# Side-chain edits in a minibinder against holo-[acyl-carrier-protein] synthase

The surface that the binder covers on this clostridial holo-[acyl-carrier-protein] synthase is built mostly from β-strands. Exposed valine, leucine and phenylalanine side chains lie among serines and threonines, with charged residues around the margins. An 87-residue minibinder meets this surface through a helix, three strands and their loops.

Target sequence: MVIGVGTDLVEIQRMKRACERDSFMAYTFTEQERRQARESISSLAGDFAVKEAVAKALGTGFRGFGPKAIEALRDELGKPYVKLYDGAAKRARELGIREIQVSISNTREHALAFAVAQGEGSGENEVFIDGKTGKSRRCLFHGEDENSLYGADGEGSSGGGSEYSGDDR

Starting binder: MSSVEEQLSKIDFKKLDEPQILKFTKKDDSDKEVKAVALFKVEKNKKGEPQLKLLGQTIVEEGGVLTDPNGQKYEVDKNGDVKKIEN

This is the structural model for those sequences.
């Protein structure tokens, strides 16, 4: 069942200016994210867009946790995935989210991220679309009450499958 | 221009391995529109349960080719229409 969808657009020139501030870098990105980006502003813009998109899919934005609570990483094949920590991990558990898949697209000017959160849900039938609540759209099938239709902990997808690994409270 | 919510509600989780398209638009600080498509399919997870698999995303204005994890290529035109490319 889809529990949330989020999107975010980051202007690369704006990210370049923000990244000139050490305080922004220290607040926003983990050490692993910075090493992974190898000083590429375009890569950091994609990572930031993922953080924002995931926060919107959780229905909160960065209320109750900061951007480091959503770690945007690449696997061995370069596919983006996320790890959740702290308040972000707690929020995902409350929502019954079992998997978050993400994708990043870059142009010269922009980084655009897409995030989809899936799981069993909390029983409240809420769906978050870019941080806003929809109603009764969790049942995205014509046959409601189809237990076999909801993905549980699908992590076979390297392009966006992420479990809540590496969570720390 | 249906909403993301409306498009998601139309996904048929009984139709396995068929590509499905979600279109969306964002604006930058200069009100420039950036149009994109996300490509999905429904597949069975390890428990045999249907779930969405995100195959990729591209920005429409650049035109693009999405390649899924199996190497299958999809062409996206400037209108957001998606066509499977045969080898």

All structures and binding effects described here are computed predictions, and none is a measurement. Each variant is made from, and compared with, the baseline: the highest-ranking design up to that point. Edits always refer to the binder.

## E5W + V34D

This variant is a poorer predicted binder than the starting design. In the binder's helix, E5 lies against target I129 and G134, whereas tryptophan reaches target V127 and K135; binder L8 also loses target V5. On the second strand, V34 rests on target L9, which aspartate only grazes. A charge beside leucine may be unfavorable, as may extra bulk in the helix, but the two effects cannot be separated.

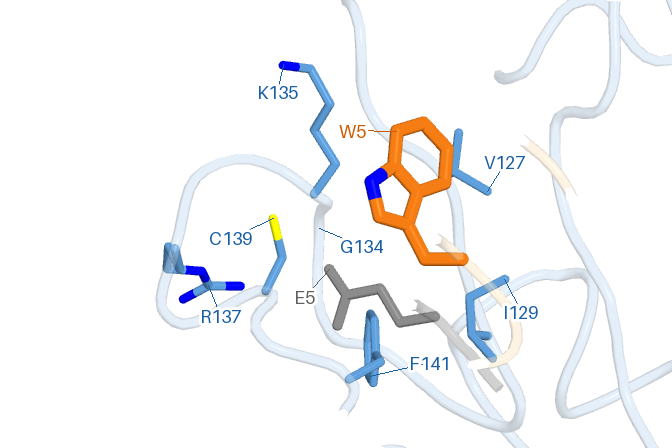
E5W near target V127, I129, G134 and K135, with the old side chain gray, the new one orange and target residues blue. In every panel, a dashed line is a polar contact in that particular model; the text goes by what most predictions agree on, which may be fewer bonds.

## D29S

With D29S, the design ranks far higher and becomes the baseline. The loop residue D29 forms a salt bridge with target R14, but its backbone hydrogen bond to target E11 holds two negative charges close together. Serine keeps that backbone bond and adds a hydrogen bond to E11, and binder I59 gains a backbone bond to target S105. Replacing repulsion with a hydrogen bond probably outweighs the lost salt bridge.

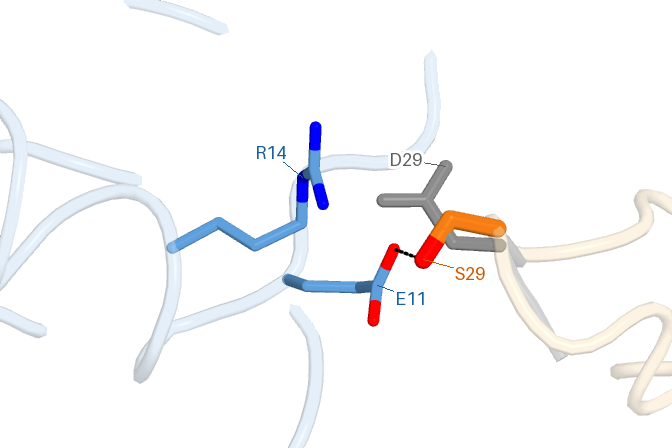
D29S beside target E11 and R14.

## F13I

F13I leaves the rank essentially unchanged and is not adopted. Phenylalanine and isoleucine both lean against target F141 from the loop after the binder's helix. This contact appears to accept a nonpolar side chain with or without an aromatic ring.

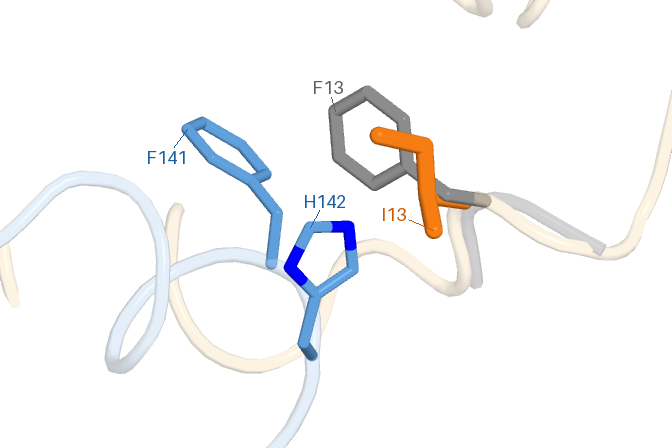
F13I with target F141 and H142.

## F24W + A38R

The pair is expected to reduce affinity, so the baseline stands. F24, on the first strand, covers target L112 and F114; tryptophan touches L112 and T7 but leaves F114. On the second strand, R38 retains alanine's contact with F114 and hydrogen-bonds to target T7. The binder moves, and its K26 loses contact with target T7 and L9. Two enlarged side chains may crowd this largely nonpolar patch, although neither edit is tested alone.

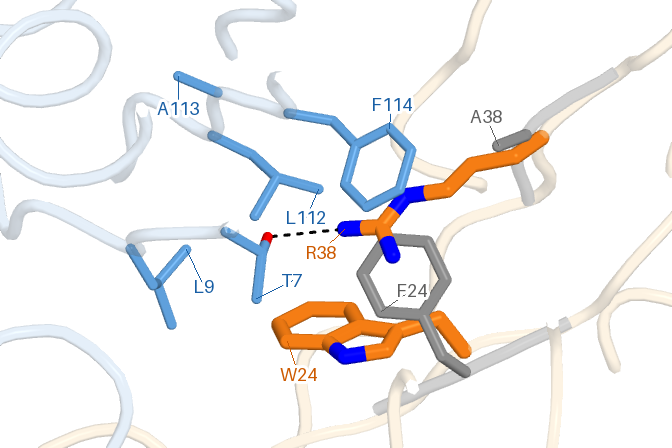
F24W + A38R among target T7, L9, L112 and F114.

## S9V + G56D

By the model, this variant is far less likely to bind, and it is discarded. Helix residue S9 only brushes target L140, and valine is similarly marginal at target C139. On the third strand, both G56 and its replacement skim target S103. Nevertheless, the binder repositions and loses hydrogen bonds from S29 to target E11, Q57 to target S103, and E5 to target K135, all involving backbone atoms.

The edited residues' own contacts do not explain so large a decline. The cause may be structural, since valine suits helices poorly and aspartate lacks glycine's backbone freedom.

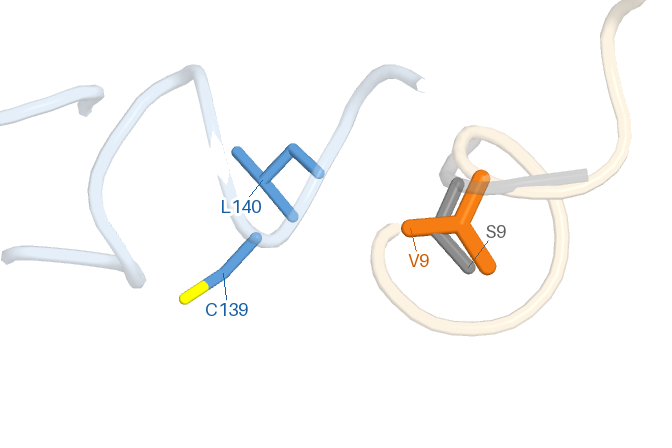
S9V near target C139 and L140.

## L22F + L52G

This combination ranks far worse than the baseline and is set aside. L22, on the first strand, touches target F114, but phenylalanine finds no lasting partner. On the third strand, G52 preserves leucine's backbone hydrogen bonds to target Q101 and Q118 while giving up its contact with target V2. The binder settles differently, separating its F13 from target F141 and its F40 from target F114. Lost nonpolar contact is a plausible cause, though either edit could be responsible.

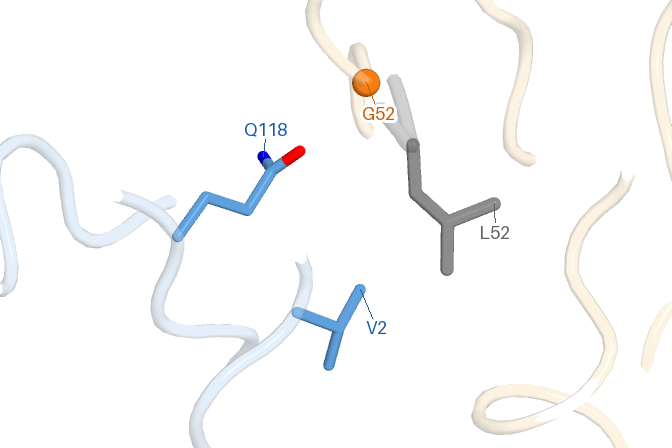
L52G with target V2 and Q118.

## E49K + Q57V

These third-strand edits give a better predicted binder, and both join D29S in the baseline. E49 has no persistent partner, whereas lysine forms a salt bridge with target D145. Q57 hydrogen-bonds to target S105 and to the backbone of target S103 and L112. Valine keeps only its own backbone bond to S103, and lies against target S103, I104 and F114.

The glutamine side chain's hydrogen bonds thus seem dispensable. The gain could come from the new charge pair, the shorter side chain at position 57, or both.

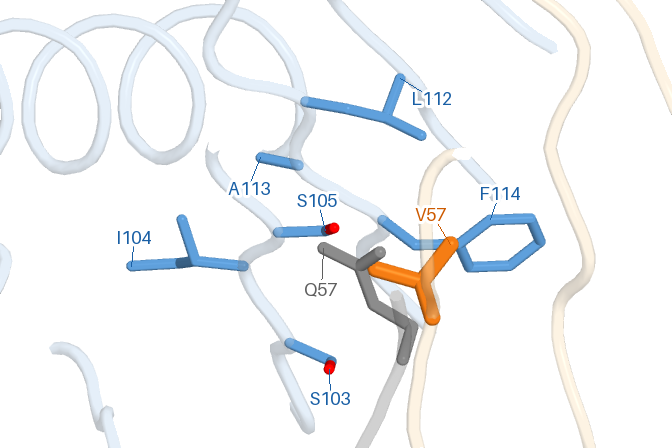
Q57V among target S103, I104, S105, L112 and F114.

## P69S

The model rates P69S about level with the baseline, which is retained. This loop proline touches target K79, while serine makes no consistent contact. Binder I59 also loses target H110, and binder E61 loses target T107. These contacts apparently contribute little.

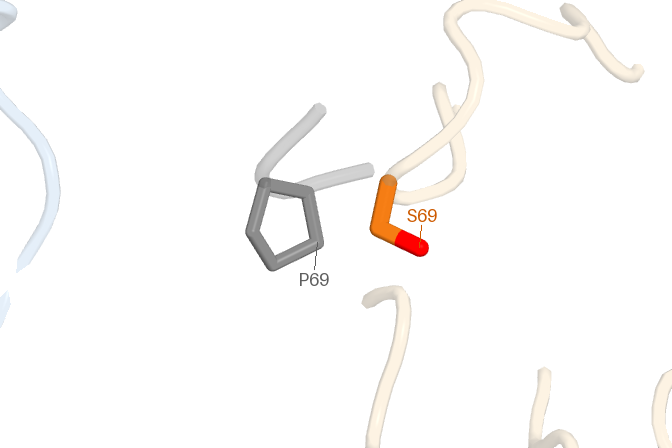
P69S, with the old binder laid onto the new pose and no target residue close enough to be drawn.

## S9A + K26D

Predicted binding is about the same with this pair, and neither edit is kept. Alanine gives up serine's contact with target L140. On the first strand, K26 hydrogen-bonds to target T7 and forms a salt bridge with target D130, but also lies near the positive charge of target K56. Aspartate retains only the contact with target L9, and the binder's placement changes.

Relief of repulsion may offset the lost bonds. The tolerance of alanine also suggests that simply losing serine 9 does not account for the S9V + G56D result.

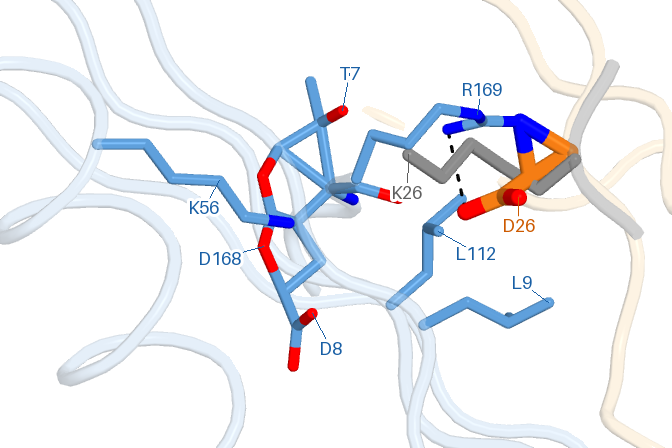
K26D near target T7, L9 and K56.

## K32E + V34N

This variant ranks neither clearly higher nor lower, leaving the baseline in place. Reversing the charge of second-strand K32 removes a salt bridge with target E109. Asparagine at position 34 keeps valine's contact with target L9 but loses target H110. The salt bridge seems optional, and position 34 accepts a neutral polar residue here. Whether aspartate was the harmful edit in E5W + V34D remains open.

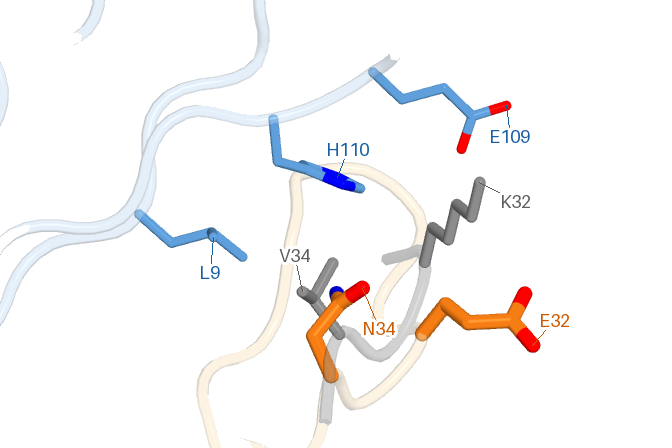
K32E + V34N with target L9, E109 and H110.

## D12N + V57G

No appreciable change in affinity is expected, and the edits are not carried forward. Loop residue D12 has only a faint contact with target H142, which asparagine loses. Glycine at position 57 merely grazes target S103, I104 and S105, without valine's backbone bond to S103, while binder T58 gains a hydrogen bond to S105. That bond may compensate, but the result argues against valine's packing as the sole source of the earlier E49K + Q57V gain.

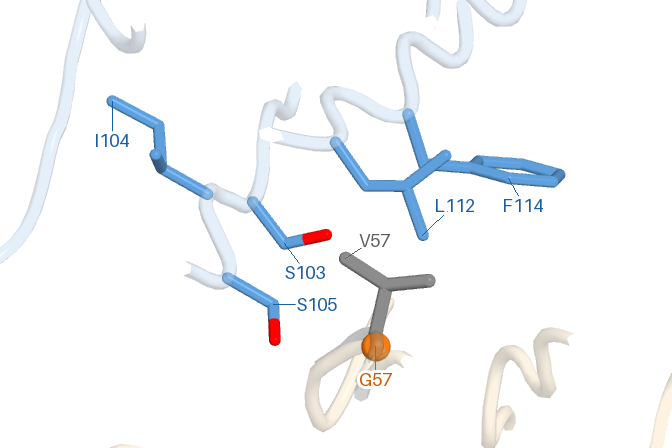
V57G beside target S103, I104, S105 and F114.

## K46Q + K47N

Neutralizing these loop lysines yields a comparable predicted binder, so the baseline is unchanged. Position 46 has no regular partner as either residue. K47 brushes target A152, D153 and G154, and asparagine is just as loosely associated with target E120. Such peripheral charges probably matter little.

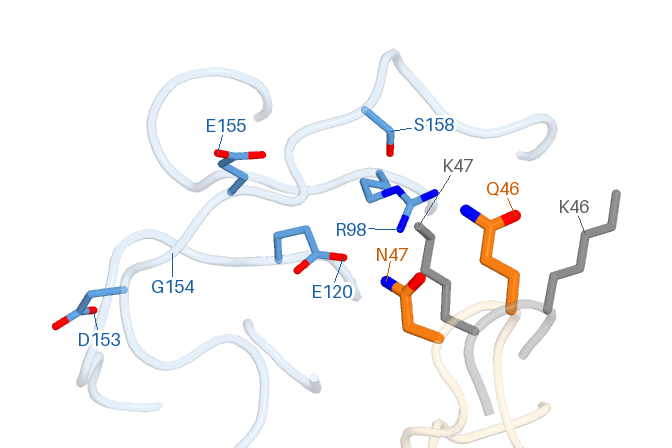
K46Q + K47N near target E120, D153 and G154.

## I59L

I59L ranks alongside the baseline without replacing it. At this third-strand position, both isomers form a backbone hydrogen bond to target S105 and touch target S105, T107, H110 and L112. Leucine also reaches target N106, while small losses occur elsewhere, including binder L22's contact with target F114. Either branching pattern appears to fit.

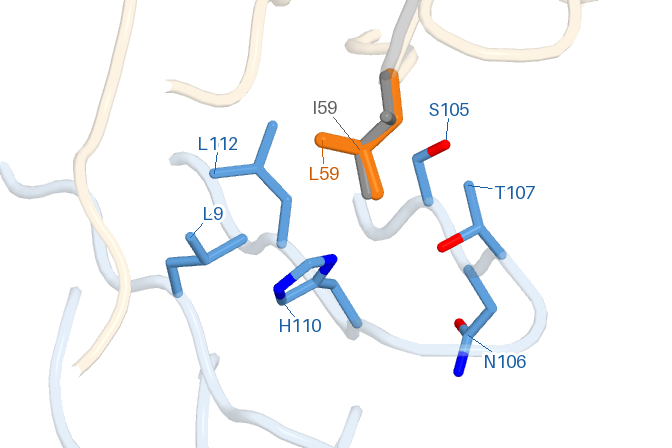
I59L among target S105, N106, T107, H110 and L112.

## K53R

By the model, K53R is about as likely to bind as the baseline, and lysine stays. Both side chains make only glancing contact with target Q101 from the third strand. The charge is conserved and arginine finds no new partner, which is consistent with the flat result.

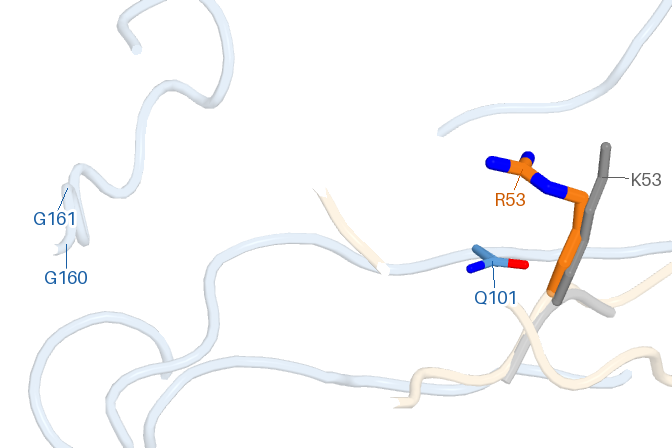
K53R near target Q101.

## K26L

K26L makes little difference to the rank and is not retained. Like aspartate, leucine keeps the contact with target L9 and alters the binder's placement. It loses the bonds to target T7 and D130, along with the repulsion from target K56. Positive, negative and nonpolar residues all fare similarly, suggesting that lysine's attractions and repulsion roughly cancel.

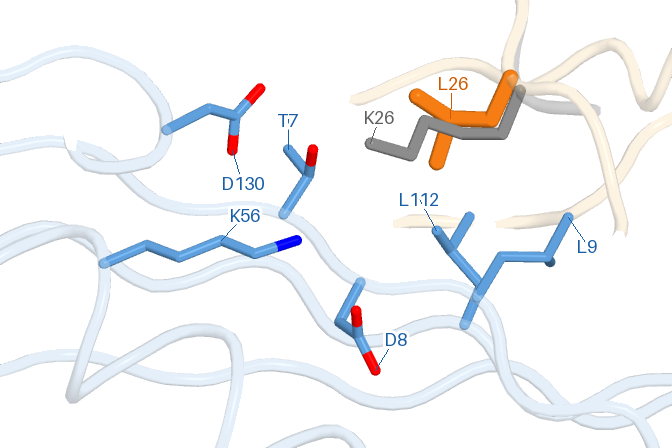
K26L with target T7, L9, K56 and D130.

## The resulting design

The best design overall carries D29S + E49K + Q57V. It ranks far higher than the starting binder, and its interface is predicted with confidence.

Final binder: MSSVEEQLSKIDFKKLDEPQILKFTKKDSSDKEVKAVALFKVEKNKKGKPQLKLLGVTIVEEGGVLTDPNGQKYEVDKNGDVKKIEN

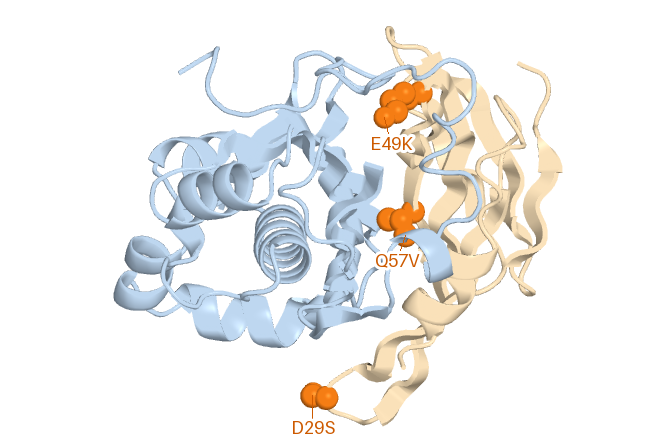
The final complex, with the target pale blue, the binder pale orange and the side chains that differ from the start as orange spheres.

## What the target wants from a binder

The predictions favor nonpolar cover for the target's exposed strands. Binder L22, F24, A38, F40 and L54 surround target F114, L52 meets target V2, and isoleucine or leucine at position 59 meets target L112. The third binder strand adds backbone hydrogen bonds to target Q101, Q118, S103 and S105. At the side, phenylalanine or isoleucine at binder position 13 suits target F141.

Among polar contacts, the clearest preference is for neutral, hydrogen-bonding serine over aspartate at binder position 29, beside target E11. Lysine at position 49, facing target D145, is favored together with valine at 57, although glycine at 57 appears tolerated. The charges at binder positions 26, 32, 46 and 47 seem replaceable.

The predictions disfavor enlarging binder positions 24 and 38 together, and combining E5W + V34D. They weigh most heavily against L22F + L52G, which strips nonpolar contact, and S9V + G56D, which disturbs hydrogen bonds elsewhere in the interface. Each of these cautions applies to the pair, since none of the edits is isolated.